The starting design is a 68-residue helical minibinder aimed at a YhcH/YjgK/YiaL family protein from Bacteroidota. It has no reliable docked position on the target, and it serves as the initial working design, against which edits are compared. All structures here are computed, and every effect reflects a model's assessment of the interface rather than a measurement.

Target sequence: MILDSVDNIEFYKSFNADIYEGLQFIKNAPVDIALGEYPISANVKALVMEYETKIDNGFGYEAHKRVIDIQFPFIGKELVKYVTLDKLSAYTAYDEVKDVTFYRTTEPESEVVIGNGIYGIFFPIDAHAPQHCYSNMPEYIKKIVIKIKVT

Starting design: GLSPEEVVRNLLEKFRNYSSDELFSREELAEMAGISPEEVKRFLEERGIDPDSKISNGIIDRIAEAVQ

## Design 1: R16Y and S19Q

R16Y swaps a charge for an aromatic ring in the binder's helix 1, and S19Q lengthens a side chain in the following loop. Neither original residue has a known partner. Predicted affinity falls. The binder still has no settled position, so contacts cannot explain the drop, and both edits are discarded.

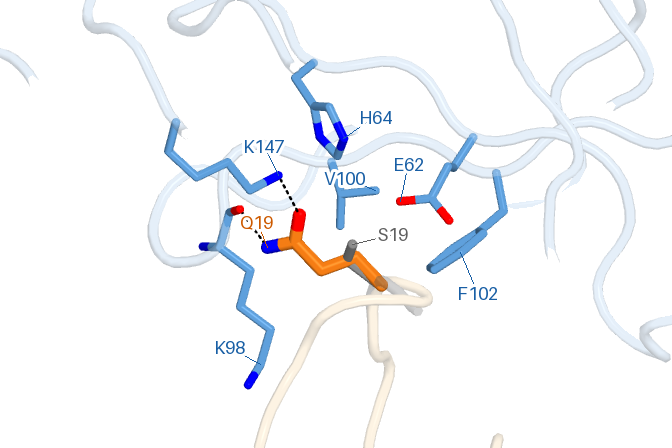
S19Q near target E62, H64 and K147, with the old side chain gray, the new one orange and target residues blue. In every panel, a dashed line is a polar contact in that particular model; the discussion ignores those that don't recur across predictions.

## Design 2: S56A and D61E

S56A removes a hydroxyl just before the binder's helix 4, while D61E lengthens an acid within that helix. Neither site has defined contacts. This design ranks lower and is set aside. Its placement remains uncertain, leaving no structural explanation.

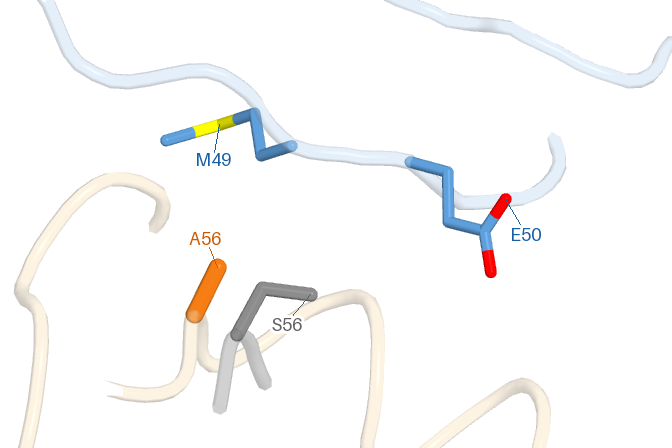
S56A with target M49 and E50.

## Design 3: D21N and G58H

D21N neutralizes a loop acid, and G58H adds a ring to helix 4, both at binder sites without established partners. The result is predicted to bind more weakly. No dependable docking emerges to show why, and the starting sequence stays.

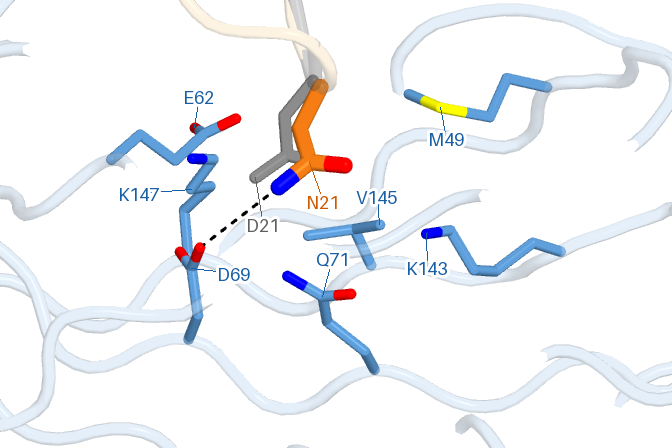
D21N among target M49, E62, D69, Q71, K143, V145 and K147.

## Design 4: S56V and E65H

S56V makes a loop serine hydrophobic, and E65H removes an acid from helix 4. Neither original residue can be assigned contacts. Predicted affinity decreases, so neither edit is kept. The docking is again too uncertain to interpret.

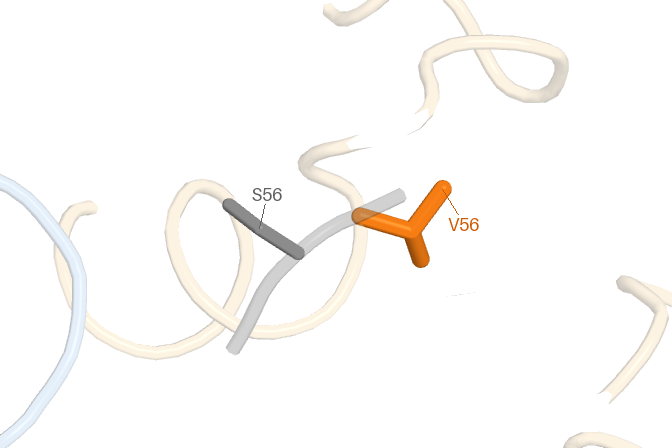
S56V, with the old binder laid onto the new pose and no target residue close enough to draw.

## Design 5: N17Q and S53V

N17Q lengthens an amide in helix 1, and S53V puts a branched hydrocarbon in the loop before helix 4. The old residues have no defined partners. This design is predicted to bind far more tightly and becomes the working design.

The binder now docks convincingly, with Q17 against target K98 and V53 against target L35. Valine beside leucine offers a plausible hydrophobic anchor, and glutamine may better reach the lysine's hydrocarbon stem. Either edit, or both, could be responsible.

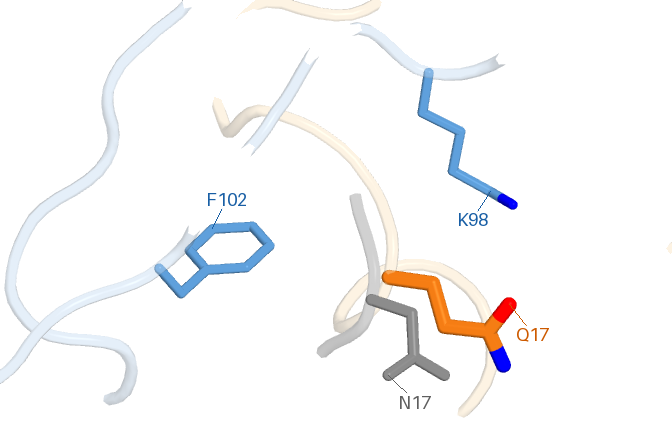
N17Q with target K98 and F102.

## Design 6: N57H and D61E

Both edits lie in helix 4. Binder N57 makes no consistent contact, while D61 forms a salt bridge with target K54. Predicted affinity rises, and the pair is carried forward.

H57 rests against target Y51 and hydrogen-bonds to target Q131, which also gains hydrogen bonds from the backbone and side chain of binder S20. E61 keeps the salt bridge. Histidine's combination of a flat ring and polar nitrogens seems the likelier source of the gain, though it is not tested alone.

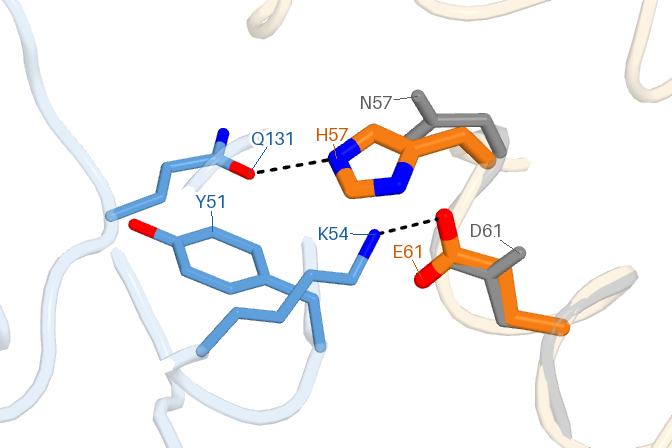
N57H and D61E with target Y51, K54 and Q131.

## Design 7: H57P and I59F

These helix 4 edits replace binder H57, which contacts target Y51 and Q131, and I59, which lies against target E50. Predicted affinity falls sharply, and the pair is dropped.

The new phenylalanine still touches target E50, but P57 has no stable partner. Binder S20 also loses its bonds to target Q131, and binder L23 leaves target E37. Proline cannot reproduce histidine's side-chain hydrogen bond, which may unsettle the surrounding network.

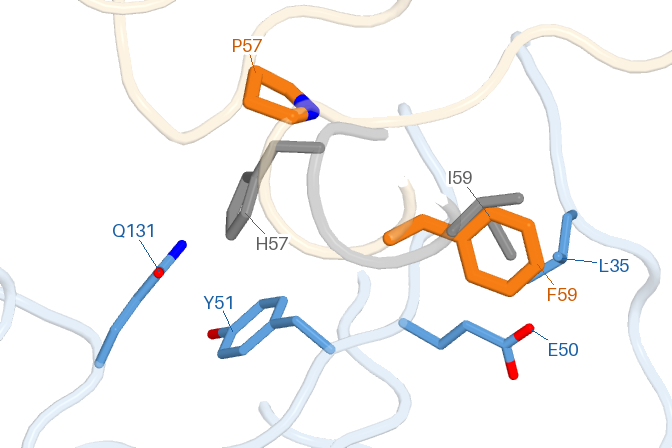
H57P and I59F with target L35, E50, Y51 and Q131.

## Design 8: L23F and K54R

L23F enlarges a binder loop residue that sits on target G36, E37, L47 and M49. K54R replaces the binder lysine that lies against target E37 and pairs with its charge. The design ranks lower and is not kept.

Both replacements retain those contacts. Elsewhere, binder D21 and S56 gain packing on target L47 and M49 respectively, but two hydrogen bonds disappear: binder S20's backbone to target Q131, and binder S56 to target E50's backbone. The larger side chains may shift the binder enough to spoil these bonds.

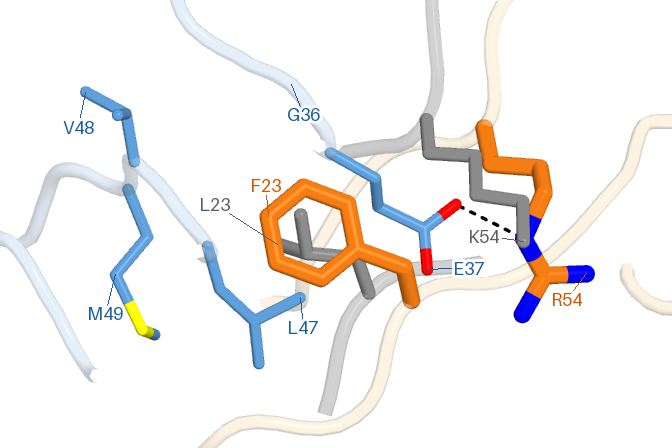
L23F and K54R with target G36, E37, L47, V48 and M49.

## Design 9: S19N and E61Y

S19N alters the binder serine that hydrogen-bonds to target E62, and E61Y replaces the acid paired with target K54. Binding is predicted to be much weaker, so the working design stands. The binder no longer docks reliably. Tyrosine cannot form the salt bridge, a possible cause, but the asparagine could also contribute.

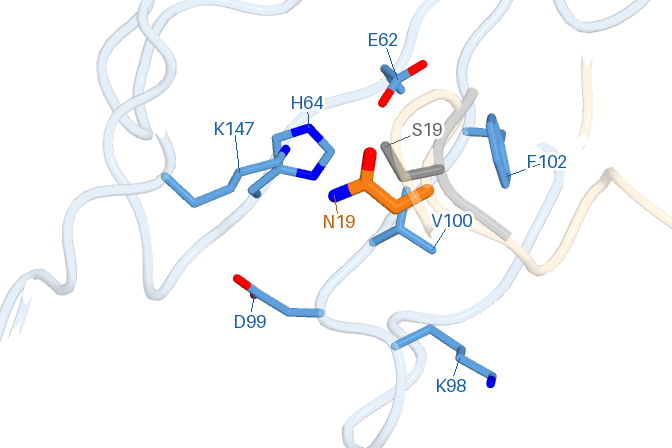
S19N with target E62, H64, K98, V100 and K147.

## Design 10: D21V and E65A

The edits remove two binder acids. D21 touches target M49 and V145 and pairs with K147, but lies near the target's acidic E62 and D69. Binder E65 is close to another acid, target E52. Predicted affinity is essentially unchanged, and the edits are not adopted.

V21 retains the hydrophobic contacts, while A65 has no lasting partner. Relief from charge repulsion may offset the lost salt bridge.

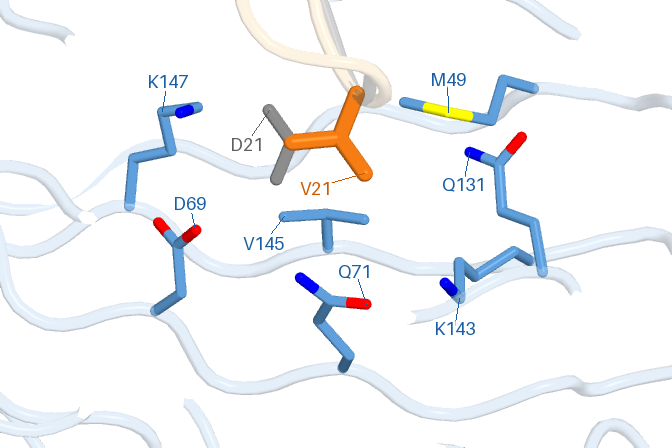
D21V with target M49, D69, Q71, K143, V145 and K147.

## Design 11: L23F and R62Y

L23F again enlarges the binder leucine over target G36, E37, L47 and M49. R62Y replaces a helix 4 arginine that forms a salt bridge with target E50. This design ranks far lower and is discarded.

No trustworthy docking remains. Since L23F preserves docking in design 8, suspicion falls on the tyrosine or the combination. Two added rings may be hard to accommodate.

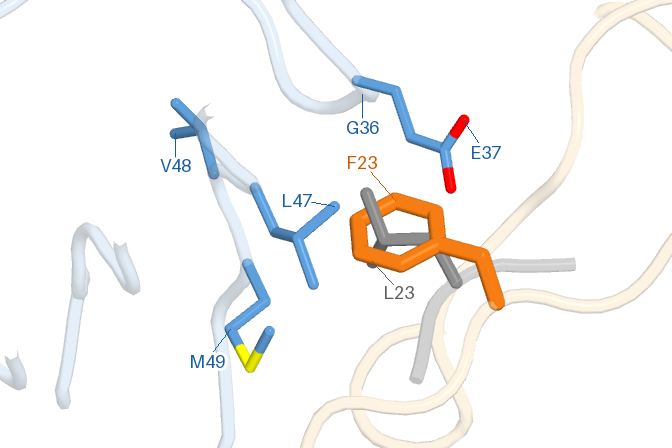
L23F with target G36, E37, L47, V48 and M49.

## Design 12: D21F and V53I

Both edits add bulk to binder loops. D21 sits by target M49, V145 and K147, near the acids E62 and D69, and V53 touches target L35. Predicted affinity decreases greatly, and neither edit survives.

The binder's placement becomes uncertain. Valine is tolerated at position 21 in design 10, so the ring's size is a likelier problem than the lost charge. An effect of isoleucine cannot be excluded.

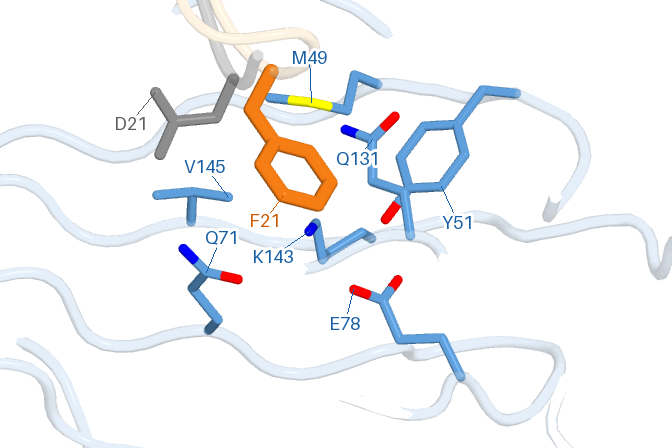
D21F, laid onto the earlier design's pose, with target M49, Y51, Q71, K143 and V145.

## Design 13: Y18R and S19G

These neighboring loop edits replace binder Y18, which rests on target K98, and S19, which hydrogen-bonds to target E62. The design is predicted to bind much more weakly and is set aside.

R18 still touches target K98 but brings two positive charges together, and G19 only grazes target E62 and F102. Binder Q17 loses target K98, and binder S20 loses a bond to target Q131. Repulsion and a more flexible loop could both contribute.

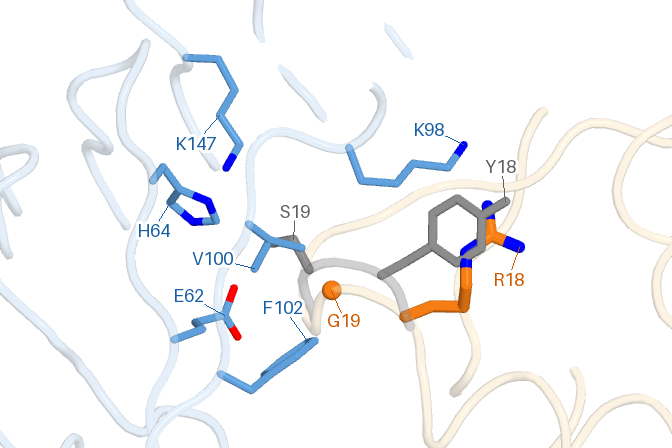
Y18R and S19G with target E62, H64, K98 and F102.

## Design 14: S19D and E65R

S19D adds a charge to the binder site that hydrogen-bonds to target E62. E65R reverses the binder charge beside target E52. Predicted affinity increases, making this the working design.

D19 packs against and hydrogen-bonds to target H64 and forms a salt bridge with target K147, which binder D21 now also packs against. These gains may outweigh D19's proximity to target E62 and D69. R65 lies along target E52 and turns repulsion into a salt bridge. Both edits make chemical sense, and their shares cannot be separated.

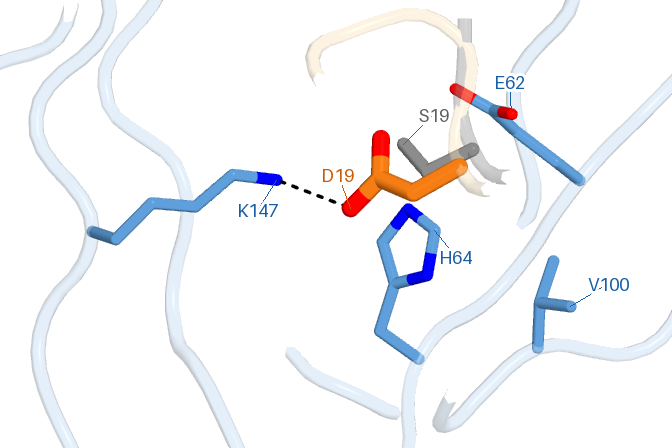
S19D with target E62, H64, V100 and K147.

## Design 15: S20R and R65H

Binder S20 touches target F59 and bonds to target E62 and Q131 through both its backbone and hydroxyl. S20R enlarges it, while R65H replaces the partner of target E52. Predicted affinity falls steeply, and both edits are dropped.

R20 keeps the backbone bonds and packs against target F59, E62 and P130, but the side-chain bonds are gone. H65 makes no regular contact. Binder R16 gains target F59, while binder D21 stops packing against target K147. The added packing apparently cannot replace the lost polar interactions.

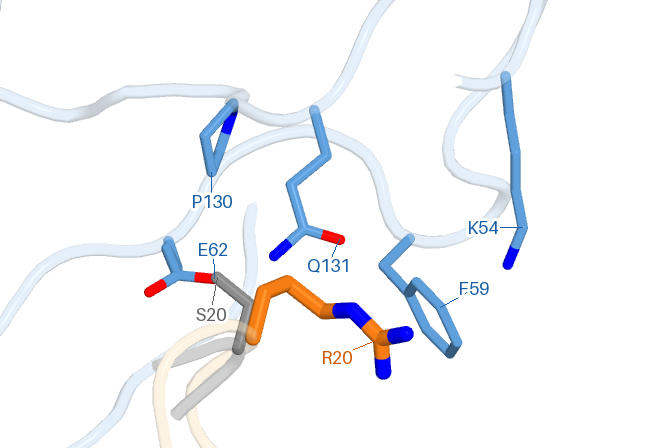
S20R with target F59, E62, P130 and Q131.

## Design 16: Y18R and D19L

Y18R replaces the binder ring on target K98. D19L removes the acid that engages target H64 and K147 near the acidic E62 and D69. The pair ranks much lower and is not kept.

R18 again puts a positive charge against target K98. L19 touches target H64, K98 and V100 without the hydrogen bond or salt bridge. Binder R16, Q17 and D21 lose their links to target G58, K98 and Q71 respectively. Both designs containing Y18R fare badly, suggesting repulsion, though each also changes position 19.

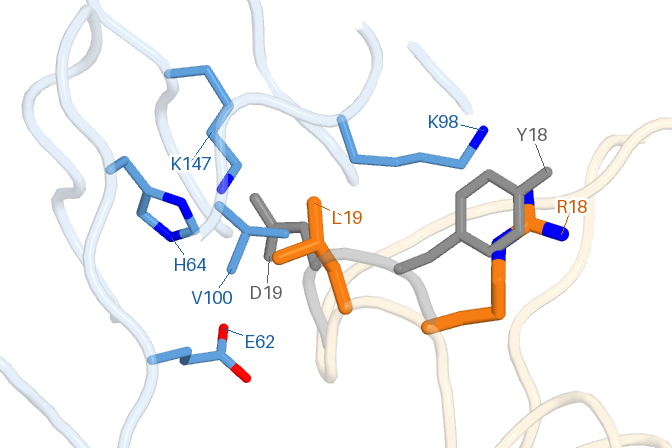
Y18R and D19L with target H64, K98, V100 and K147.

## Design 17: H57F and I59V

H57F puts a nonpolar ring at the binder site contacting target Y51 and Q131, and I59V shortens the residue against target E50. Much weaker binding is predicted, leaving the working design in place.

F57 finds no consistent partner, and V59 scarcely reaches target E50. Binder S20 loses its backbone bond to target Q131, and binder R65 stops packing against target E52. As in design 7, removing histidine coincides with disruption around target Q131, suggesting that a ring alone is insufficient.

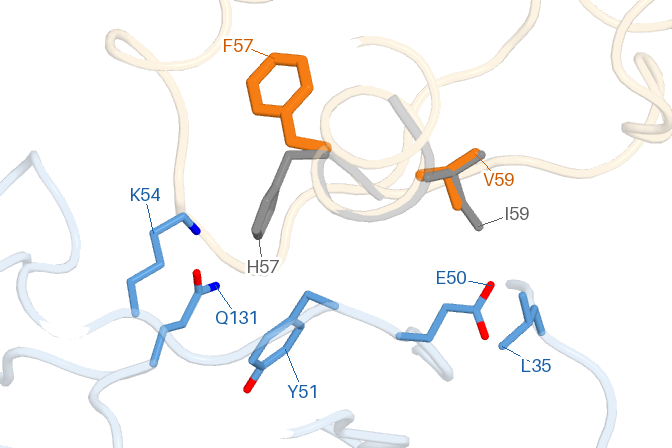
H57F and I59V with target E50, Y51 and Q131.

## Design 18: I59S and R62K

Both edits affect helix 4 partners of target E50: binder I59 packs against it, and R62 forms a salt bridge. Predicted affinity stays about level, and the edits are not adopted.

S59 makes only marginal contact and K62 has no persistent partner, so both original interactions appear dispensable. This points toward position 57 in designs 7 and 17, and suggests that a lost salt bridge alone does not explain design 11.

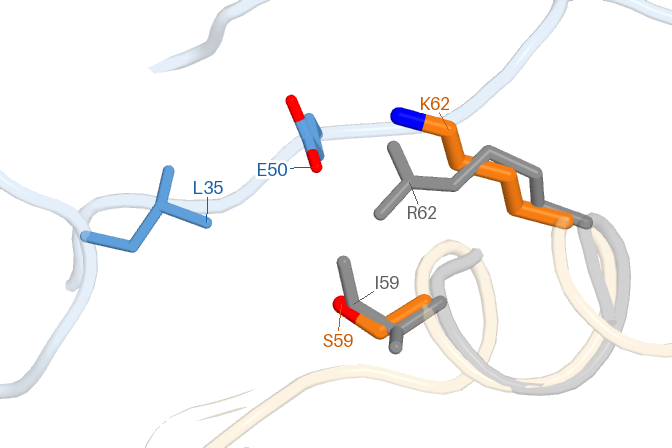
I59S and R62K with target L35 and E50.

## What the target favors

Design 14 is the best overall, carrying N17Q, S19D, S53V, N57H, D61E and E65R. It has a confidently modelled interface and is predicted to bind far more tightly than the start.

Final sequence: GLSPEEVVRNLLEKFRQYDSDELFSREELAEMAGISPEEVKRFLEERGIDPDVKISHGIIERIARAVQ

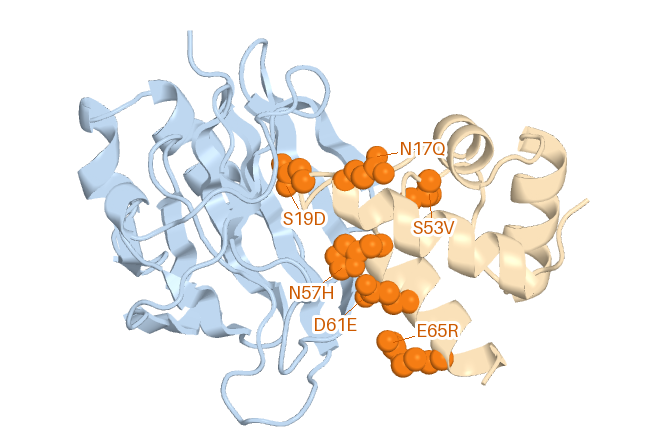
The final complex, with the target pale blue, the binder pale orange and side chains that differ from the start as orange spheres.

The predictions favor two cooperating binder regions, although paired edits make individual assignments tentative. In the first, Q17 and Y18 offer uncharged surfaces to target K98, while binder R16 bonds to the backbone of target G58. Position 19 suits a short acid that reaches target H64 and K147, and position 20 a small hydroxyl for target E62 and Q131. Position 21 accepts aspartate or valine beside target V145, and position 23 suits leucine over target L47 and M49.

In the second region, the predictions favor a small hydrophobe at binder position 53 against target L35, lysine at 54 for target E37, and serine at 56 for the backbone of target E50. Histidine at 57 supplies both packing on target Y51 and a hydrogen bond to target Q131. An acid at binder position 61 and arginine at 65 complement target K54 and E52 respectively. Binder positions 59 and 62 appear more forgiving.

The changes to avoid, on these predictions, are positive charge beside target K98, bulky replacements at binder positions 20, 21 and 23, tyrosine at 61 or 62, and edits that break the hydrogen bonds around target Q131.